# Refining a Nanobody Against NrdH-Redoxin

The target is NrdH-redoxin from Euryarchaeota, and the binder is a nanobody. Residues are numbered sequentially along each chain.

Target sequence: MVIKIFTLPNCPHCKILKDKIRSVGIPFKELDMEDPDCMTDLIMDGVYVKEGPVLFIDGRYYTHDQIFDKQNNLSQEISRIFDSWTKNL

Starting nanobody: EVQLVESGGGLVQPGGSLRLSCAASGYTGSLEYMGWYRQAPGKGREFVAAIYDHDRTYYADSVKGRFTISRDNSKNTVYLQMNSLRAEDTAVYYCAAILDWDKMQMYWGQGTQVTVSS

Predicted starting complex, target first:
């Protein structure tokens, strides 16, 4: 499973996501959304967002509203992906 | 070809200590992620500890304060210092590494047995 997290400074949801991924032990690469090369890569792949985090899993991007539900918990889709990794570890 | 070799496992009494080593060979680049995972009898493999670039370290809650991950940059080796061992720490311990973040390919060692028993 390939995981990259695109983050911004002063981003509470970025911290929540990173802490959760670390707690389940999934390795990830952190990329800075303020880096022009990172932002160019996102735009070239069709991701147009102003806020973080952006989560990349196995060729698919997830934006803030796809990662979190309205209560700021992980969405069901993301939770299932992380649970699946743990079970198949 | 990349190989990871764990060593340092063994039998130890509760409250004892062990130091695990994982040496990476067959790779001349920098290892940006190395981690320890463990598998107890009849259970799935679980995360123990990880070290990223610039020595950023992370631990599972069950081992915080008792285990310390570190590495020796000159030897391409990661260590797991395990103190205050408990029966629940009994498992096969696996070293893992990532060489290519774009592929997220995890390389695994063969494991080293740690047994904590009276």
């Amino acid at each position: 499973m390939v995981i990259k997290i695109f983050t911004l400074p002063n981003c509470p949801h970025c911290k929540i996501l990173k802490d959760k991924i670390r707690s389940v032990g999934i390795p990830f690469k952190e990329l800075d959304m303020e880096d022009p090369d990172c932002m160019t890569d996102l735009i070239m792949d069709g991701v147009y967002v102003k806020e973080g985090p952006v989560l990349f899993i196995d060729g698919r991007y997830y934006t803030h509203d796809q990662i979190f539900d309205k209560q700021n918990n992980l969405s069901q889709e993301i939770s299932r992906i992380f649970d699946s990794w743990t079970k198949n570890l | 070809e990349v190989q990871l070799v764990e060593s340092g496992g063994g039998l130890v009494q509760p409250g004892g200590s062990l130091r695990l080593s994982c040496a990476a060979s067959g790779y001349t680049g920098s290892l940006e992620y190395m981690g320890w995972y463990r598998q107890a009898p009849g259970k799935g493999r679980e995360f123990v500890a990880a070290i990223y670039d610039h020595d950023r370290t992370y631990y599972a809650d069950s081992v915080k304060g008792r285990f310390t991950i570190s590495r020796d940059n000159s030897k391409n080796t990661v260590y797991l210092q395990m103190n205050s061992l408990r029966a629940e720490d009994t498992a096969v311990y696996y070293c893992a590494a990532i060489l290519d973040w774009d592929k997220m390919q995890m390389y695994w060692g063969q494991g080293t047995q740690v047994t904590v028993s009276s």

None of the nanobodies described here was made or tested; every structure and every effect on binding is a computed prediction.

## 1. Y58W and M104F

The first design pairs Y58W in CDR2 with M104F in CDR3. It is about as likely to bind as the starting nanobody, by the model, so the start remains the running best. Y58 hydrogen-bonds to the target's R22 and rests against it; W58 keeps only the packing. M104 sits against the target's V2 and I3, whereas F104 reaches M1, V2 and P27. One hydrophobic side chain replaces another at 104, which may be why the change is tolerated, though the pair hides any opposing effects.

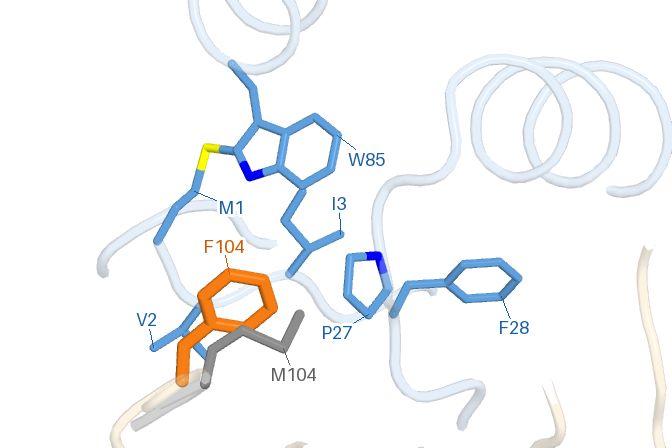
Close-up of M104F with the target's M1, V2, I3, P27, F28 and W85; the old side chain is gray, the new one orange and the target blue. Each close-up shows one of several predicted models, with close polar atoms joined by dashes; the text counts only contacts that most of the models share.

## 2. Y52F

This design makes a single substitution in CDR2, Y52F. It is far less likely to bind, by the model, and is set aside. In the running best, the side chain of Y52 hydrogen-bonds to the backbone of the target's F28. Phenylalanine keeps the aromatic ring but has no hydroxyl, so it cannot make that bond. Its loss probably contributes to the drop, since nothing else was changed, but the model finds no reliable placement for the variant and so offers no new contacts to compare.

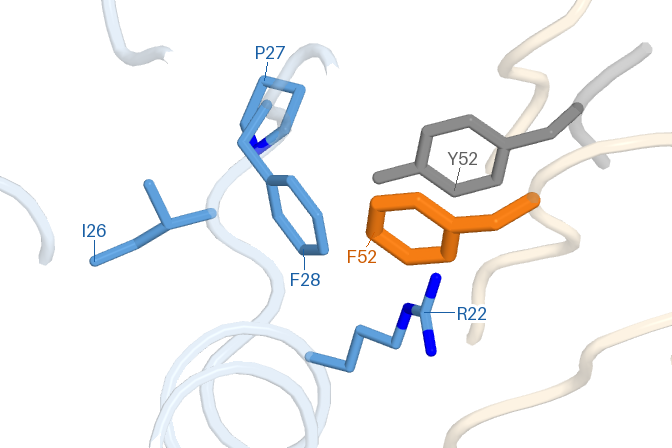
Close-up of Y52F with the target's R22, I26, P27 and F28.

## 3. W101Y

Here W101, in CDR3, becomes tyrosine. The model rates the design far less likely to bind, and the running best stands. W101 lies across three target residues, P27, F28 and K29. Tyrosine is also aromatic, but it is smaller and can cover less surface, a likely reason for the fall. No dependable pose emerges for the variant, so which of the three contacts suffers most is unknown.

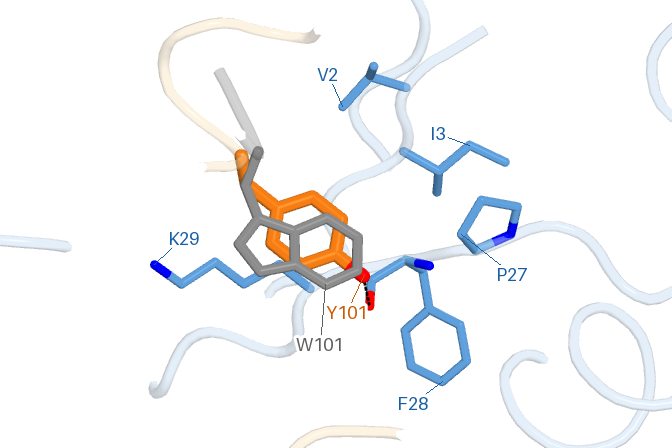
Close-up of W101Y with the target's V2, I3, P27, F28 and K29.

## 4. Y58P

Position 58 in CDR2 returns, this time as Y58P alone. By the model, this design is far less likely to bind than the running best, which is unchanged. Y58 both hydrogen-bonds to the target's R22 and packs on it. Proline's side chain has no polar group with which to replace the bond, and that may be part of the problem. The predicted complex is too uncertain to show whether any packing survives.

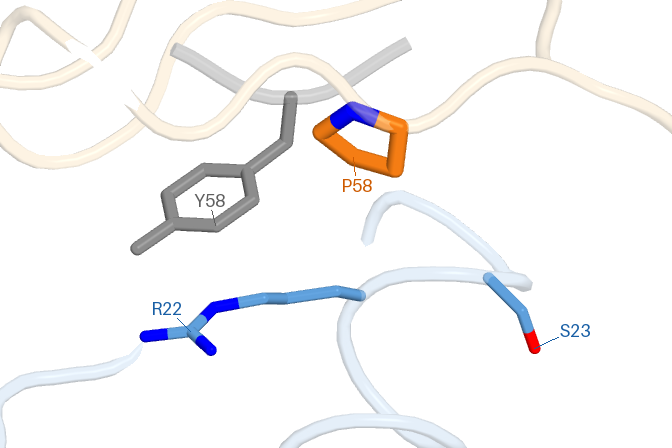
Close-up of Y58P with the target's R22 and S23.

## 5. W101E and K103V

Two CDR3 substitutions are combined, W101E and K103V. The result is far less likely to bind, by the model, and neither is kept. W101 covers the target's P27, F28 and K29, while K103 has no lasting contact with the target. Glutamate is smaller than tryptophan and charged, so it is presumably a poor partner for P27 and F28. K103V may also play a part; the pair cannot separate them, and the variant's pose is unreliable.

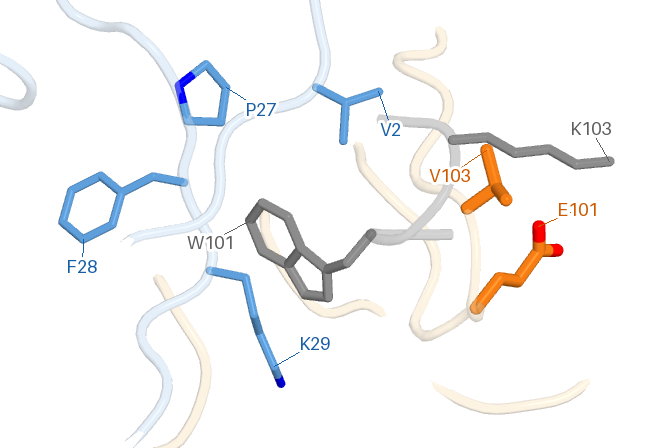
Close-up of W101E and K103V, laid onto the earlier design's pose, with the target's V2, P27, F28 and K29.

## 6. Y52S and D102N

This design joins Y52S in CDR2 to D102N in CDR3. It is far less likely to bind, by the model, and the starting nanobody is still the running best. Y52 hydrogen-bonds to the backbone of the target's F28, and D102 forms a salt bridge with the target's K4. Asparagine carries no charge, so it cannot preserve the salt bridge, and serine has no aromatic ring. Either loss could matter, but the two were made together and no trustworthy pose results.

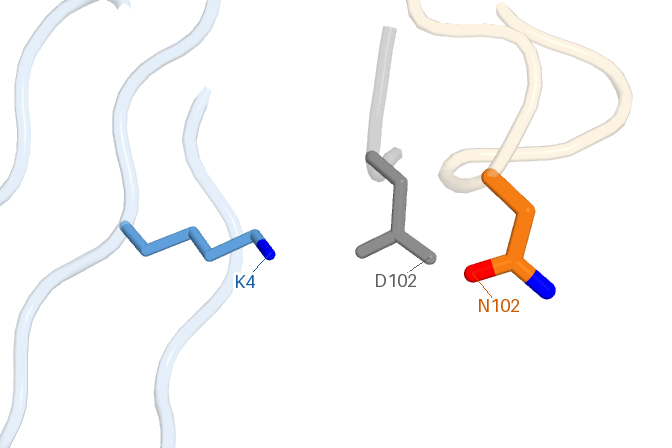
Close-up of D102N with the target's K4.

## 7. E32Q and Q105H

The next pair is E32Q in CDR1 and Q105H in CDR3. This design is more likely to bind, by the model, and it becomes the running best, with both substitutions carried forward. The contacts do not explain the gain. E32 only grazes the target's K29, and Q32 has no lasting contact at all; Q105 starts without one, and H105 merely brushes the target's V2. Nor can the improvement be assigned to one substitution rather than the other.

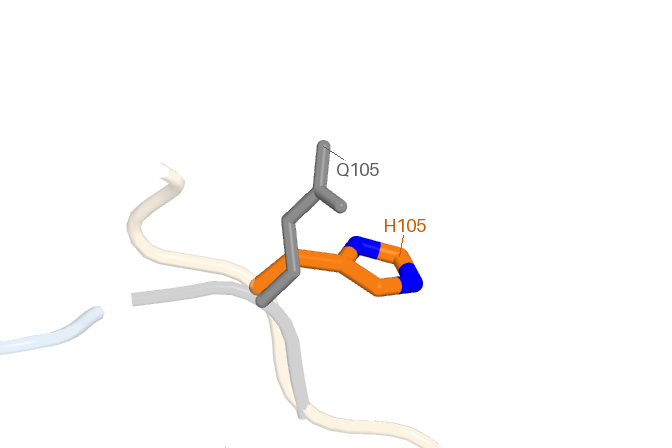
Close-up of Q105H; no target residue is close enough to be drawn.

## 8. H105T

Working from the new running best, this design changes the same CDR3 position again, H105T. It is more likely to bind, by the model, and takes over as the running best. T105 touches the target's V2 as lightly as H105 did. The differences appear at its neighbors: M104 now packs on the target's I3, and M106 on V2. Threonine is smaller than histidine, which may leave these methionines more room, so position 105 could be acting indirectly.

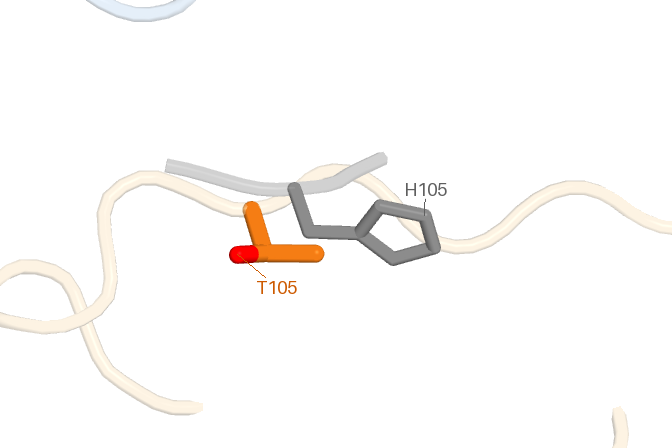
Close-up of H105T; no target residue is close enough to be drawn.

## 9. R56S and Y58N

Two CDR2 substitutions come together, R56S and Y58N. By the model, the design is more likely to bind, so both are carried forward in a new running best. Neither R56 nor S56 makes a steady contact. Y58 hydrogen-bonds to the target's R22 and packs on it; N58 still packs there, and its side chain now bonds to R22's backbone. Removing the positive charge of R56 from the neighborhood of the positively charged R22 may help, but the contribution of each substitution is unresolved.

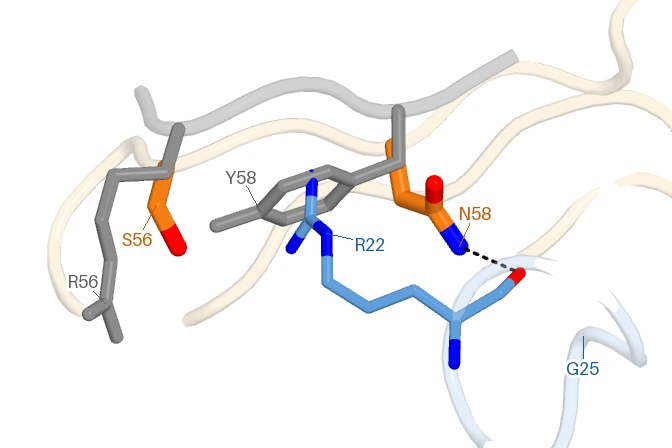
Close-up of Y58N and R56S with the target's R22 and G25.

## 10. Y52V and I98Y

This design couples Y52V in CDR2 with I98Y in CDR3. It is far less likely to bind, by the model, and the running best holds. There, Y52 packs on the target's F28 and hydrogen-bonds to its backbone, while I98 packs on the target's V2 and P27. Valine offers neither the ring nor the hydroxyl of Y52, a plausible source of trouble. Tyrosine at 98 is also bulkier than isoleucine, and with no firm pose the two effects cannot be told apart.

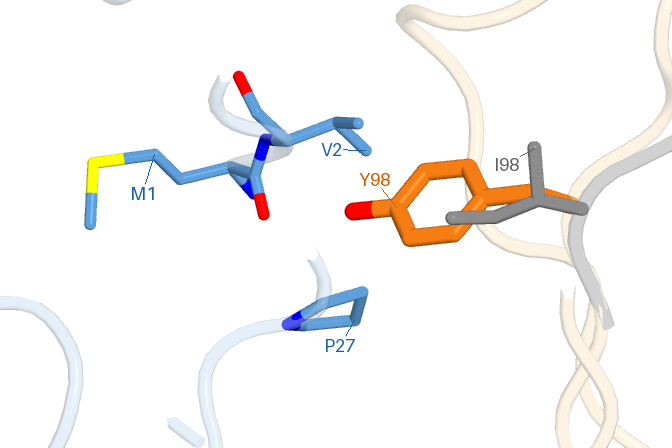
Close-up of I98Y, laid onto the earlier design's pose, with the target's M1, V2 and P27.

## 11. N58R

A single CDR2 substitution follows, N58R. The design is far less likely to bind, by the model, and N58 stays in the running best. N58 packs on the target's R22 and hydrogen-bonds to its backbone. Arginine places a second positive charge beside R22, and repulsion between like charges probably contributes to the loss. The variant has no well-defined predicted pose, so that repulsion is inferred rather than seen.

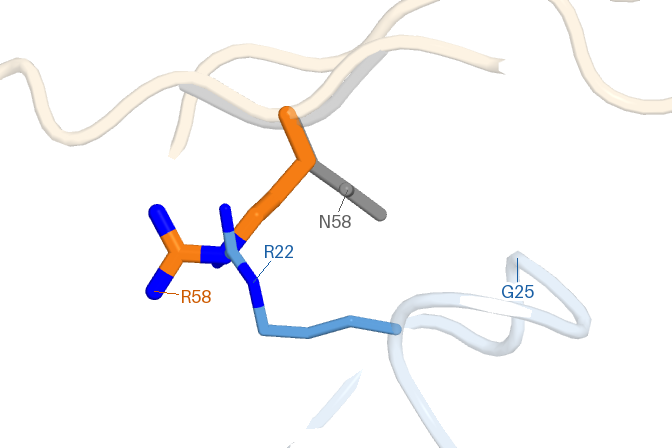
Close-up of N58R, laid onto the earlier design's pose, with the target's R22 and G25.

## 12. Y33R and Y52R

Two tyrosines become arginines here, Y33R in CDR1 and Y52R in CDR2. The model considers the design far less likely to bind, and neither substitution is retained. Y33 packs on the target's P27; Y52 packs on F28 and hydrogen-bonds to its backbone. Exchanging two aromatic rings for charged chains beside a proline and a phenylalanine likely sacrifices hydrophobic contact. The damage cannot be divided between the positions, and the pose is unresolved.

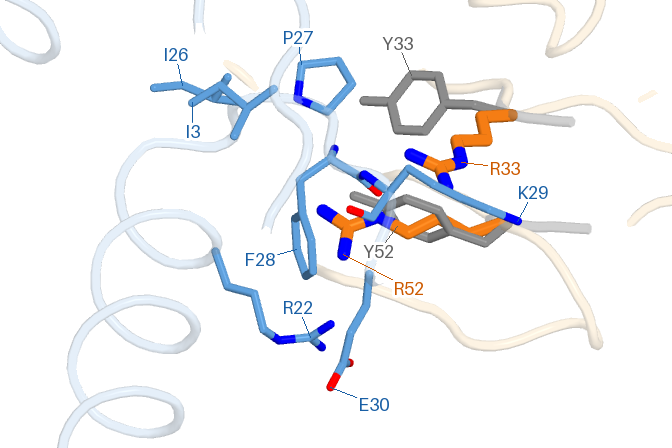
Close-up of Y52R and Y33R, laid onto the earlier design's pose, with the target's I3, R22, I26, P27, F28, K29 and E30.

## 13. Y33F and W101T

This design combines Y33F in CDR1 with W101T in CDR3. It is far less likely to bind, by the model, and the running best does not change. Y33 packs on the target's P27, while W101 now spans V2, P27, F28 and K29. Threonine is much smaller than tryptophan and has no ring, so much of that coverage is probably lost. Y33F may add to the effect, but the model gives no clear pose from which to judge.

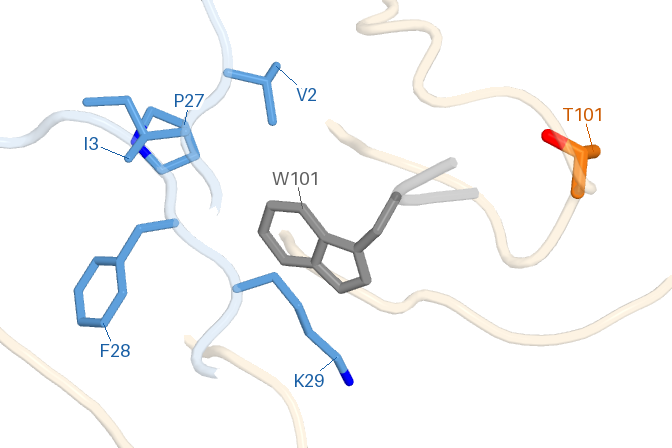
Close-up of W101T, laid onto the earlier design's pose, with the target's V2, I3, P27, F28 and K29.

## 14. Y33F and D102E

Y33F appears again, now beside D102E in CDR3. By the model, this design is less likely to bind than the running best, and both substitutions are dropped. Yet the direct contacts persist: F33 packs on the target's P27 as Y33 did, and E102 keeps the salt bridge with K4. What disappears is the hydrogen bond from Y52 to the backbone of the target's F28. Glutamate's longer side chain may shift the local fit, though Y33F could equally be involved.

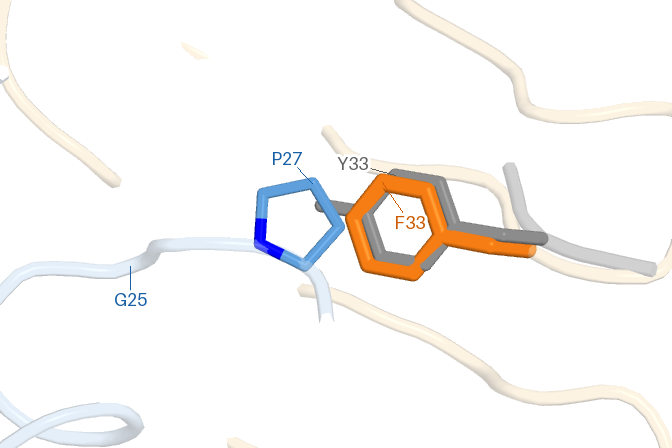
Close-up of Y33F with the target's G25 and P27.

## 15. I98Y and T105W

Both substitutions fall in CDR3, I98Y and T105W. The design is far less likely to bind, by the model, leaving the running best in place. I98 packs on the target's V2 and P27, and T105 only skims V2. Both replacements are large aromatic residues, and their combined bulk may be difficult to accommodate. No convincing pose is available to test that idea or to show which residue is more disruptive.

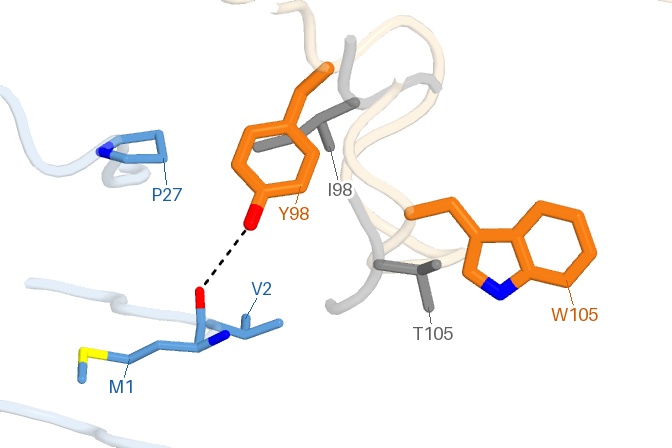
Close-up of I98Y and T105W with the target's M1, V2 and P27.

## 16. I98F and T105I

The same two CDR3 positions change once more, to I98F and T105I. This design too is far less likely to bind, by the model, and is not adopted. F98 still packs on the target's V2 but no longer on P27, and I105 loses T105's slight touch on V2. The hydrogen bond from Y52 to the backbone of F28 also goes. Phenylalanine is hydrophobic like isoleucine, so its bulkier shape may be the difficulty, but T105I remains a possible contributor.

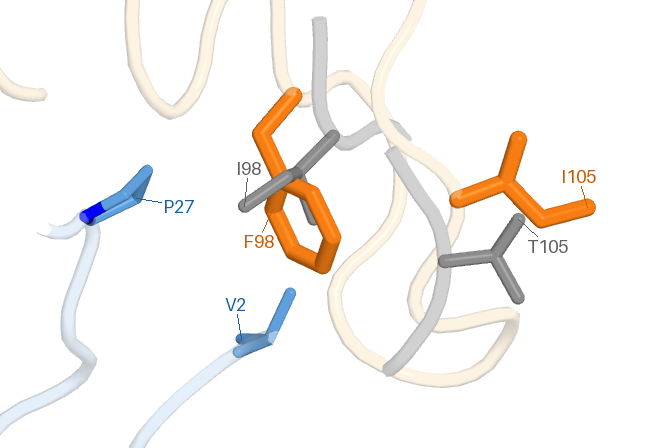
Close-up of I98F and T105I with the target's V2 and P27.

## 17. Y52G and I98L

Here Y52G in CDR2 accompanies I98L in CDR3. The model makes the design far less likely to bind, and the running best survives. Glycine has no side chain to replace Y52's packing on the target's F28 or its hydrogen bond to F28's backbone, which probably accounts for some of the loss. Leucine is close to isoleucine in size and polarity, but its own effect is hidden by the pairing and by the lack of a settled pose.

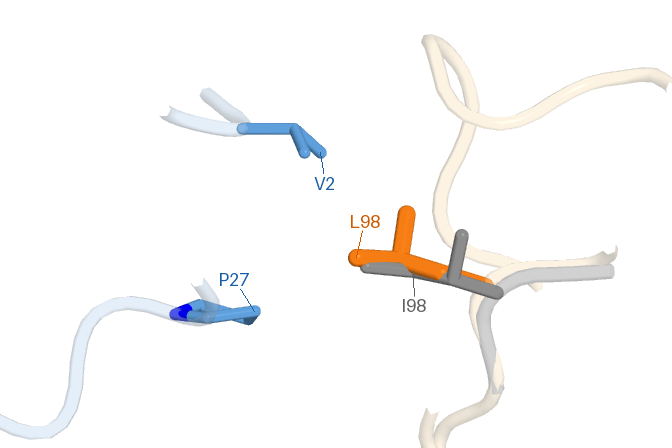
Close-up of I98L, laid onto the earlier design's pose, with the target's V2 and P27.

## 18. L31P and I98V

This design brings together L31P in CDR1 and I98V in CDR3. It is more likely to bind, by the model, and becomes the running best with both substitutions. Position 31 has no steady contact before or after. V98 keeps I98's packing on the target's V2 and P27, and M106 gains contact with W85. Y52 loses its hydrogen bond to F28's backbone, so the gain comes despite that loss. Valine's smaller hydrophobic side chain may suit the site, but L31P could also be responsible.

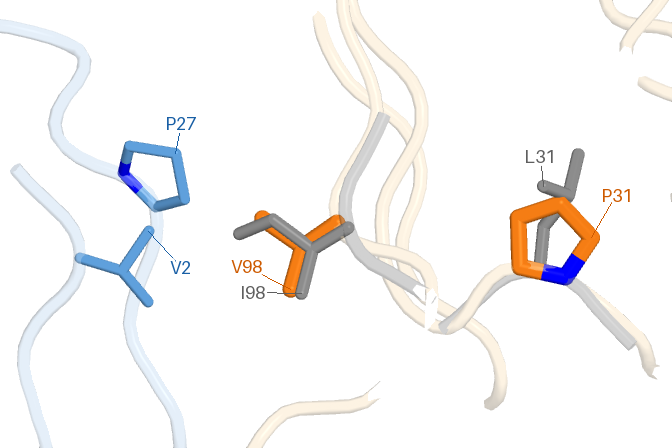
Close-up of I98V and L31P with the target's V2 and P27.

## 19. N58H and V98T

The last design pairs N58H in CDR2 with V98T in CDR3. It is far less likely to bind, by the model, and neither substitution is kept. H58 packs on the target's R22 but loses N58's hydrogen bond to its backbone. T98 only grazes V2 and P27, where V98 packs firmly. Threonine is similar in size to valine but more polar, which may weaken its hold on this hydrophobic pair. F47 gains contact with V24, evidently without compensating in the prediction.

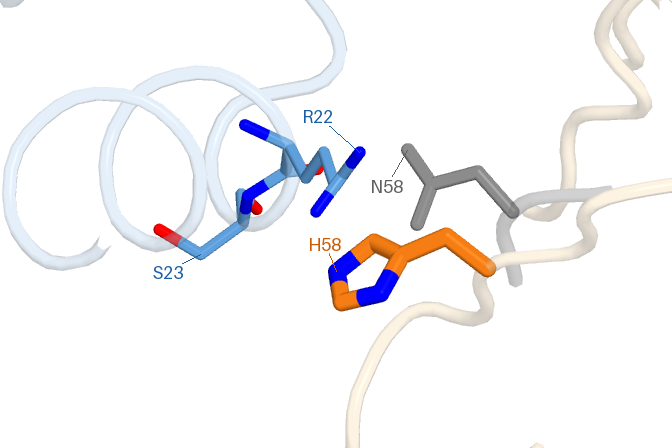
Close-up of N58H with the target's R22 and S23.

## The final design

The overall best is the design from trial 18. Relative to the start it carries L31P, E32Q, R56S, Y58N, I98V and Q105T, and by the model it is far more likely to bind.

Final nanobody: EVQLVESGGGLVQPGGSLRLSCAASGYTGSPQYMGWYRQAPGKGREFVAAIYDHDSTNYADSVKGRFTISRDNSKNTVYLQMNSLRAEDTAVYYCAAVLDWDKMTMYWGQGTQVTVSS

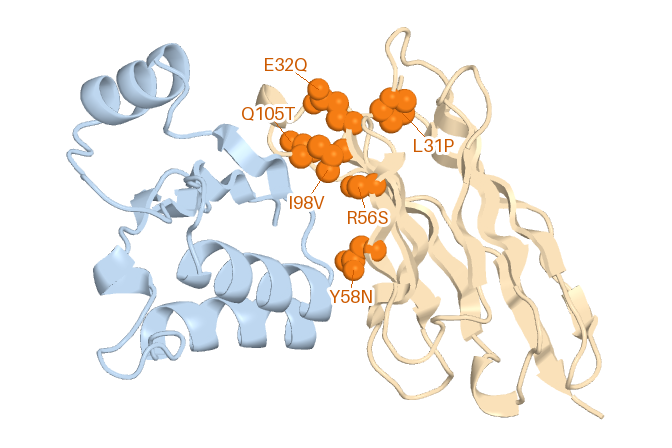
The whole final complex, with the target pale blue, the binder pale orange and the side chains that differ from the start shown as orange spheres.

## What this target wants from a binder

The predictions favor a hydrophobic CDR3 surface against the target's V2, I3, P27 and F28. W101 is its broadest contact: tyrosine alone is far worse there, and glutamate and threonine fail in combinations. Methionines at 104 and 106 add further packing. At 98, only isoleucine and valine appear in favored designs; larger aromatics, leucine and threonine all accompany large losses, though always with another substitution. Small threonine is favored over histidine at 105.

Around this surface, the predictions favor aromatic side chains at 33 and 52. Tyrosine is the safest choice at 52, even though the final design no longer shows its hydrogen bond to F28. At 33, no substitution was tested alone. Aspartate at 102 pairs with the target's K4; glutamate can keep that salt bridge, yet its design, which also carried Y33F, ranks lower.

Near the target's R22, the predictions favor a polar, uncharged residue at 58, such as asparagine, and discourage arginine or proline. Neutral serine at 56 fits the same picture, though it was tested only with Y58N. The framework residues Y37, R45, F47 and W108 contact G25, W85 or L89 and were never varied, so keeping them is the cautious course. Above all, the predictions advise against shrinking W101, adding positive charge beside R22, or putting bulky rings at 98.